# Reading a nanobody interface, swap by swap

The target is a DUF7674 domain-containing protein from *Sphingobacterium*.

Target sequence: MKKLNQYRAGLFMVLHYREIRSEIRPLMRKHNFAGVLQAIVNHLRTLREEGNIDKICRHIRFLGRIYARGNHYVKYILENLFIRSLRGLERTSTNTEWGTIQQHLPLMFLSIYAEQKKGHVII

Starting nanobody, numbered sequentially along the chain: QVQLQESGGGLVQAGGSLRLSCAVSGILLDDDDLYWYRQAPGKQRELVAIILSGNNRFYADSAKGRFTISRDNTKNTVYLQMDNLKPEDTAVYYCNARIRGRKYWGQGTQVTVSS

Structure prediction before any mutation:
Amino acid sequence: MKKLNQYRAGLFMVLHYREIRSEIRPLMRKHNFAGVLQAIVNHLRTLREEGNIDKICRHIRFLGRIYARGNHYVKYILENLFIRSLRGLERTSTNTEWGTIQQHLPLMFLSIYAEQKKGHVII
Amino acid sequence: QVQLQESGGGLVQAGGSLRLSCAVSGILLDDDDLYWYRQAPGKQRELVAIILSGNNRFYADSAKGRFTISRDNTKNTVYLQMDNLKPEDTAVYYCNARIRGRKYWGQGTQVTVSS
Repeated sequence: MKKLNQYRAGLFMVLHYREIRSEIRPLMRKHNFAGVLQAIVNHLRTLREEGNIDKICRHIRFLGRIYARGNHYVKYILENLFIRSLRGLERTSTNTEWGTIQQHLPLMFLSIYAEQKKGHVII
Repeated sequence: QVQLQESGGGLVQAGGSLRLSCAVSGILLDDDDLYWYRQAPGKQRELVAIILSGNNRFYADSAKGRFTISRDNTKNTVYLQMDNLKPEDTAVYYCNARIRGRKYWGQGTQVTVSS
């Protein structure tokens, strides 16, 4: 199966994220995949503030599927914008809410997040 | 110098249980990230269970409720308890540790589940 590049991943994101589609579509036209991911990260923060944990969990699982199929650039952007942003979700969530979010993170995301929190440098 | 050695695999009937062990030598385990992967014939290696720092444990959907990852630092060993085994669990199981910025892999142990 062919790996997803940023344009195909972005198209899936436009279709999936209906509530911010009007923000994402212009960013895709400018070939700004990092901007698309930042818009998604901001949307997840809004859902966190609203207490909408169910939507957060569904969106996280979607991003996991994109990551699994993504090429190196798609993976890189997800790791450095989305996964790195999980610190903010953890900080602003109760223990129960964060526990629920963690249980819906794909194992690969949990692994990468754990490394980011430790500040691991491969020597 | 650092070695990971899996054991405890074998042939088991569906519904049975196995306990895999991963003995670590050459370095002492502390609060390290520990992983079990598996690879079935013709398939990509997949992550099955992890212990992260603070002893937080997480499982793949296929393993939830049936598999338990644990560690015993006094024996320098990582375990995977596998209950209610299914033919789909047939694979080579690998332990993996990330210790002080380095990744270490075991050689794997075969688990075969017959109907």

All structures and binding changes here are computed predictions, not measurements.

## Trial 1: Y35N and F58W

If we introduce Y35N and F58W, the prediction is looser binding. In the parent, framework-adjacent Y35 of CDR1 only grazes target S111, while F58 of CDR2 rests against target Q102 and L110. Asparagine shortens one side chain and tryptophan enlarges the other. The variant cannot be placed reliably on the target, so its contacts are unknown. We keep the parent.

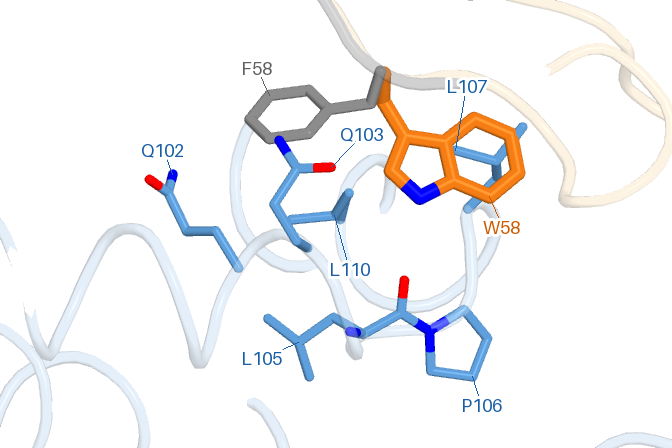
F58W overlaid on the parent's pose near target Q102, L107 and L110, with the old side chain gray, the new one orange and target residues blue. Dashes in these pictures mark polar contacts in a single prediction; the text follows the consensus of the predictions, so the two can differ.

## Trial 2: S53A and F58W

The S53A and F58W variant is predicted to bind worse. S53A removes a CDR2 hydroxyl from a residue that just brushes target K118. Again the binding pose is uncertain. Tryptophan at 58 is common to both losses, suggesting that it fits poorly beside target Q102 and L110, though neither trial isolates it.

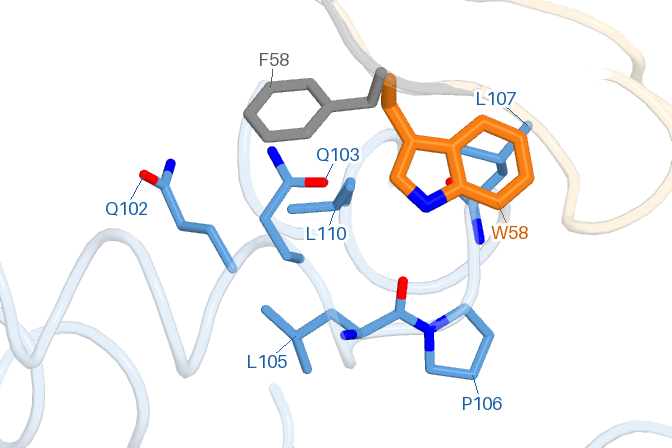
F58W overlaid on the parent's pose near target Q102, L107 and L110.

## Trial 3: D33K and G101E

With D33K and G101E in place, the binder is expected to underperform the parent. D33 in CDR1 forms a salt bridge with target K118, and lysine would turn that attraction into repulsion. G101 in CDR3, lightly touching target V121, gains bulk and charge. Either swap could hurt, and no dependable pose emerges to tell us which.

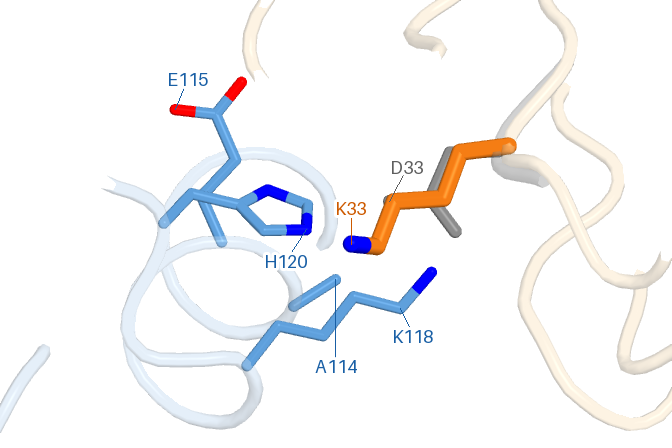
D33K overlaid on the parent's pose near target E115 and K118.

## Trial 4: L52W and G101I

For L52W with G101I, the computed verdict is detrimental. L52 in CDR2 sits against the small target residue A114, where tryptophan may be too bulky. Isoleucine at 101 restricts a CDR3 backbone that glycine leaves flexible. Both explanations are inferences, since the variant's placement is unresolved.

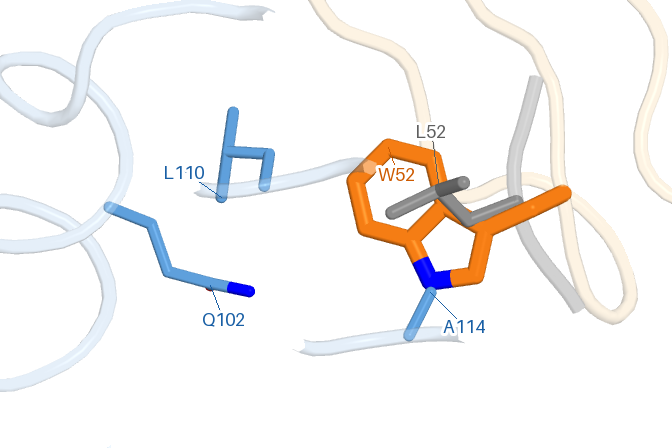
L52W overlaid on the parent's pose near target L110 and A114.

## Trial 5: F58H and R98Y

By the model's reckoning, the F58H and R98Y variant is a weaker binder than the parent. Histidine offers a smaller, more polar ring to target Q102 and L110. Tyrosine gives up the salt bridge that R98 in CDR3 makes while lying against target E115. Without a trustworthy pose, we cannot say what replaces these contacts.

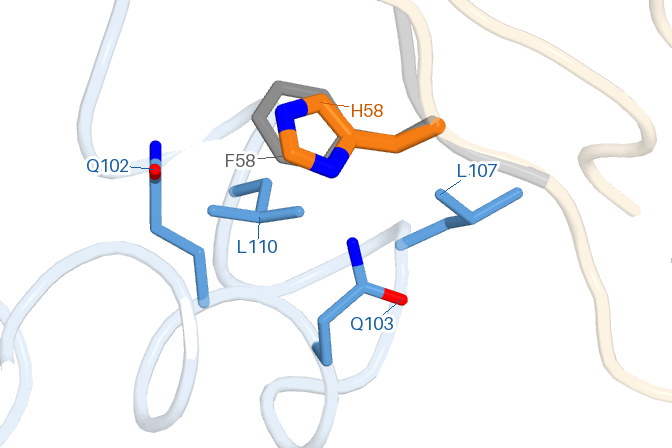
F58H near target Q102, L107 and L110.

## Trial 6: Y35G and F58I

If we introduce Y35G and F58I, we see looser predicted binding. Glycine removes the binder's ring near target S111. Isoleucine keeps position 58 hydrophobic, but presents a branched shape to target Q102 and L110 in place of a flat face. The pose is again unreliable, and either lost ring could be responsible.

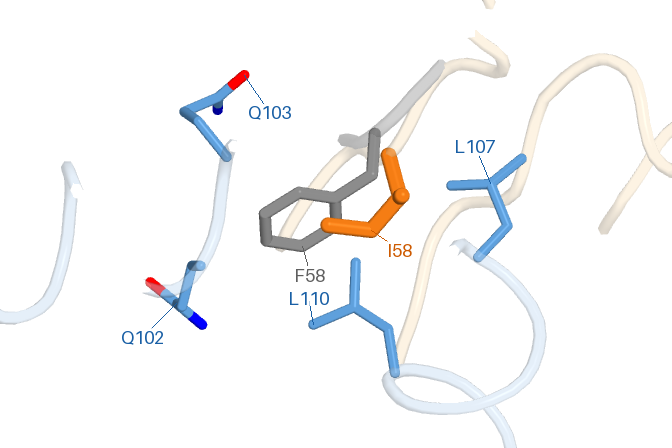
F58I overlaid on the parent's pose near target Q102 and L110.

## Trial 7: L52F and F58L

The L52F and F58L variant binds worse in the prediction. These swaps trade side chains within CDR2, moving the ring from beside target Q102 and L110 to beside target A114. Composition is unchanged, yet the model finds no convincing pose, so shape at each site probably matters. The starting design remains the parent.

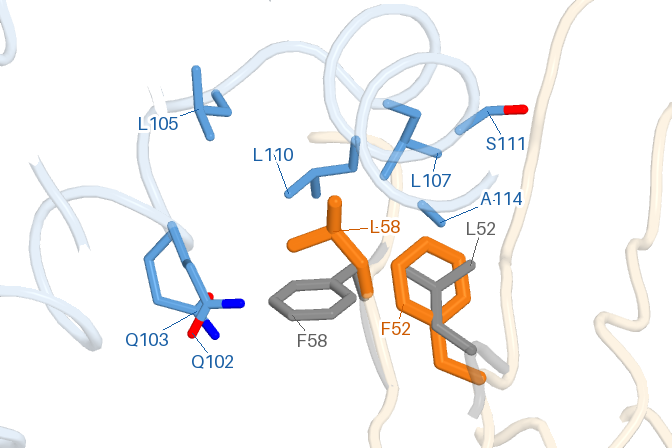
F58L and L52F overlaid on the parent's pose near target Q102, L110 and A114.

## Trial 8: D33N and R98S

With D33N and R98S in place, the binder is predicted to outperform the parent by a wide margin. Its salt bridges from these positions to target K118 and E115 disappear. Instead, N33 hydrogen-bonds to E115 and rests against K118, while S98 hydrogen-bonds to E115 and target H120.

Neighbors adjust too. Binder Y35 now hydrogen-bonds to E115, the G101 backbone bonds to H120, and binder I50 shifts from target L110 to S111 while staying on L107. Plausibly, removing the long arginine makes room, and neutralizing the aspartate lets position 33 approach the acidic E115. The credit belongs to the pair, and we carry both forward.

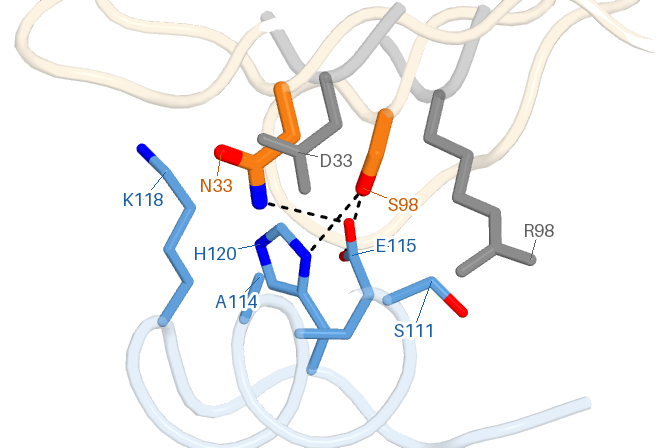
D33N and R98S near target E115, K118 and H120.

## Trial 9: Y35S and L52E

For Y35S with L52E, the computed verdict is strongly detrimental. Y35 lies against target S111 and hydrogen-bonds to E115, whereas the short serine makes no lasting contact. E52 only skims target A114 and K117, giving up leucine's nonpolar packing on A114. Elsewhere, binder N33 leaves target K118 and bonds to the A114 backbone, and I50 regains target L110. These adjustments apparently cannot compensate.

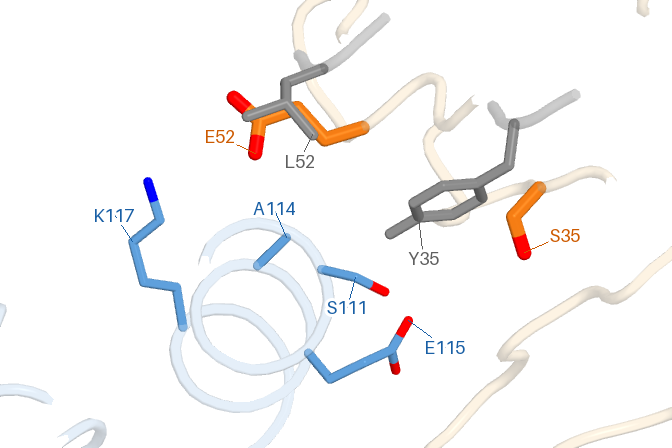
L52E and Y35S near target S111, A114, E115 and K117.

## Trial 10: N33E and I50L

By the model's reckoning, the N33E and I50L variant is a much weaker binder than the parent. Glutamate puts a negative charge where N33 hydrogen-bonds to the acidic target E115. Leucine moves the branch point of a CDR2 side chain fitted against target L107 and S111. Repulsion is a reasonable guess, but the pose is too uncertain to confirm it.

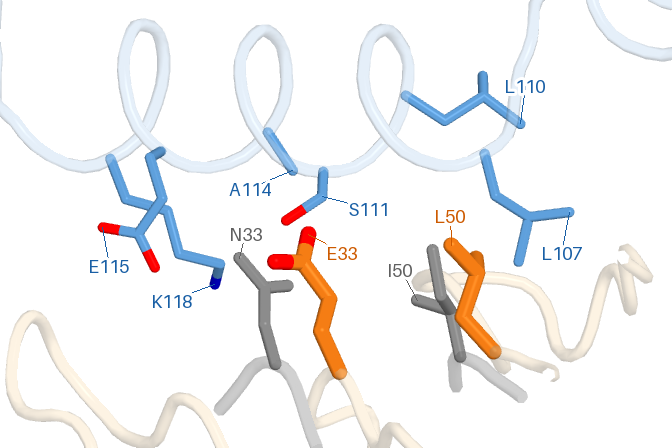
N33E and I50L near target L107, S111, E115 and K118.

## Trial 11: F58D and S98R

If we introduce F58D and S98R, predicted binding becomes far looser. Aspartate replaces the ring on target Q102 and L110 with a charge that is costly to bury. Arginine returns to position 98, probably crowding the spot where serine bonds to target E115 and H120. No reliable complex is predicted.

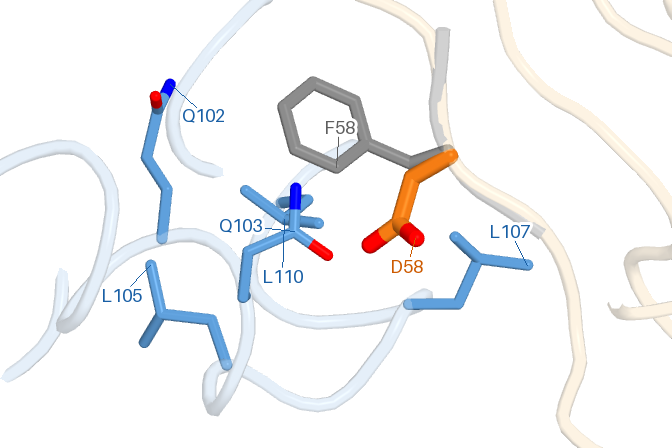
F58D overlaid on the parent's pose near target Q102 and L110.

## Trial 12: N33Q and R100S

The N33Q and R100S variant is expected to bind much worse. Glutamine keeps the amide that N33 offers target E115 but extends it by a carbon, which may misalign it. R100 in CDR3 has only glancing contact with target H120, though it could support the loop. The variant's pose is unclear, and so is the cause.

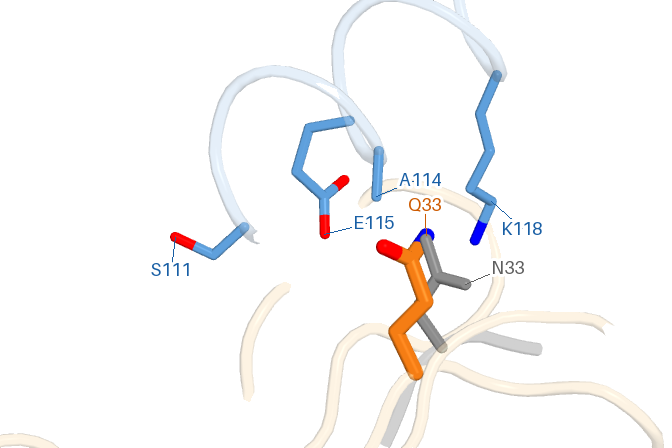
N33Q near target A114, E115 and K118.

## Trial 13: L52V and K103R

With L52V and K103R in place, the binder outperforms the parent in the prediction. The smaller valine still sits against target A114. In CDR3, R103 just reaches target E115, where lysine had no persistent contact. Binder N33 trades its packing on target K118 for a hydrogen bond to the A114 backbone, and I50 regains target L110.

Valine may allow a closer fit, but those same neighboring shifts accompanied the loss in trial 9, so they do not explain the gain by themselves. Both swaps join the parent.

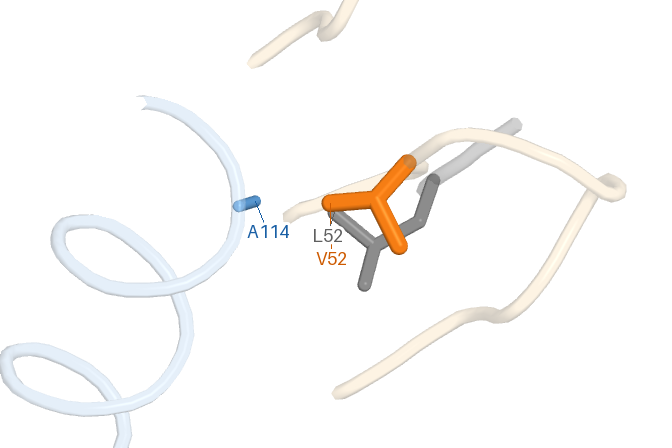
L52V beside target A114.

## Trial 14: N33D and Y35G

For N33D with Y35G, the computed verdict is severely detrimental. Unlike asparagine, charged aspartate cannot donate hydrogen bonds to target E115 or the A114 backbone. Glycine removes the tyrosine that covers target S111 and bonds to E115. No credible pose remains, consistent with this polar cluster anchoring the binder.

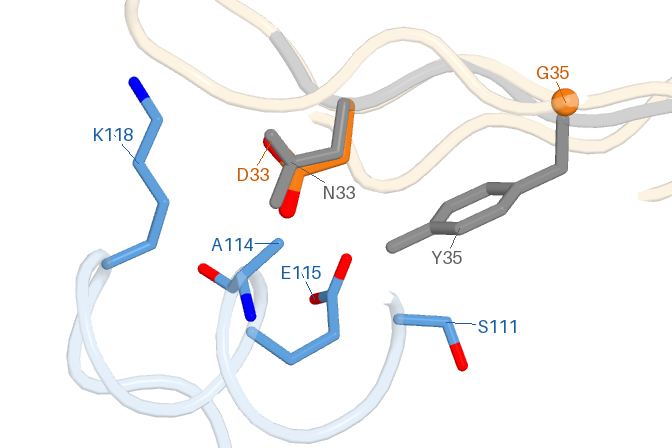
N33D and Y35G overlaid on the parent's pose near target S111, A114 and E115.

## Trial 15: G54D and S98N

By the model's reckoning, the G54D and S98N variant is a far weaker binder than the parent. N98 keeps serine's hydrogen bond to target E115, but rests against target H120 without bonding to it. Position 54 in CDR2 has no sustained target contact before or after, yet nearby V52 loses target A114. The larger residue at 98 may displace the binder, or losing glycine may reshape CDR2.

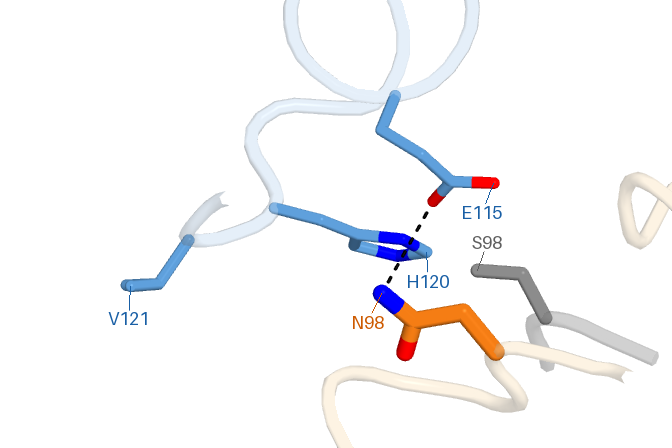
S98N near target E115 and H120.

## Trial 16: Y35W and R100Q

If we introduce Y35W and R100Q, the model gives much looser binding. W35 lies against target S111 and E115, but its hydrogen bond goes to S111, whereas tyrosine's goes to E115. Q100 brushes target H120 just as arginine does. Losing the bond to the charged E115 may be costly despite the larger ring, although an indirect effect of R100Q remains possible.

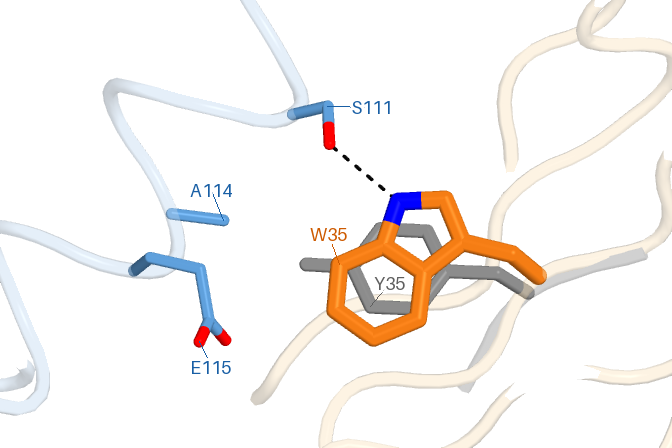
Y35W near target S111 and E115.

## Trial 17: S53D and R57K

The S53D and R57K variant is predicted to bind better. S53 only grazes target K118, while D53 forms a salt bridge with target K117. Position 57, also in CDR2, makes no lasting target contact as either arginine or lysine. The new charge pair is the likelier explanation, though it is not tested alone. We keep both swaps.

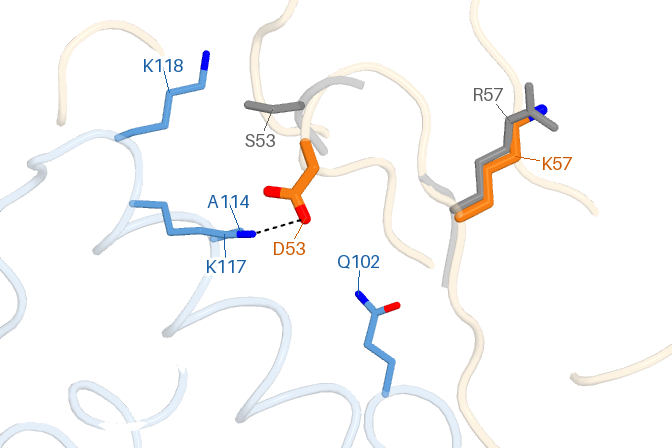
S53D and R57K near target Q102, K117 and K118.

## What this target wants from a binder

The best design carries D33N, L52V, S53D, R57K, R98S and K103R. It is predicted to bind far better than the start, with a confidently modelled interface.

Final sequence: QVQLQESGGGLVQAGGSLRLSCAVSGILLDDDNLYWYRQAPGKQRELVAIIVDGNNKFYADSAKGRFTISRDNTKNTVYLQMDNLKPEDTAVYYCNASIRGRRYWGQGTQVTVSS

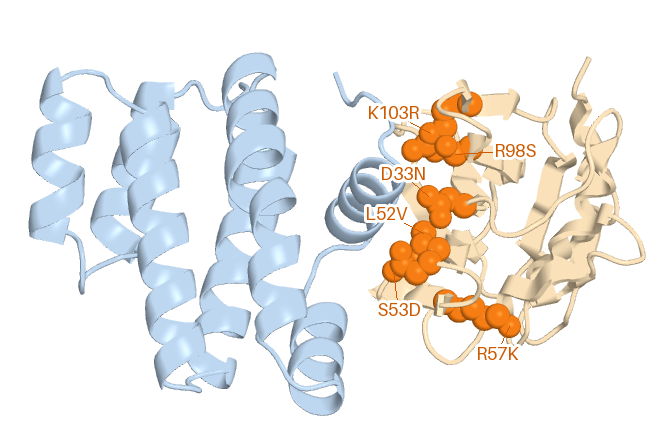
The final complex, with the target pale blue, the binder pale orange and side chains that differ from the start as orange spheres.

Around target E115 and H120, the predictions favor neutral hydrogen-bond donors of the right length. Binder N33, Y35 and S98 converge on E115, while S98 and the G101 backbone engage H120. The largest predicted gain comes with exchanging salt bridges for this network.

Along the target helix, they favor hydrophobic packing: binder framework L47 on target L107, I50 on L107 and L110, F58 on Q102 and L110, Y35 on S111, and a compact V52 on A114. Acidic residues suit the target's lysines, with binder D53 pairing with K117 and D31 of CDR1 with K118.

The predictions argue against charged or longer residues at binder position 33, anything larger than serine at 98, aromatic or acidic residues at 52, and replacing Y35, F58 or G101. Because every trial changes two positions, these preferences are patterns across pairs, and no single swap's effect is established.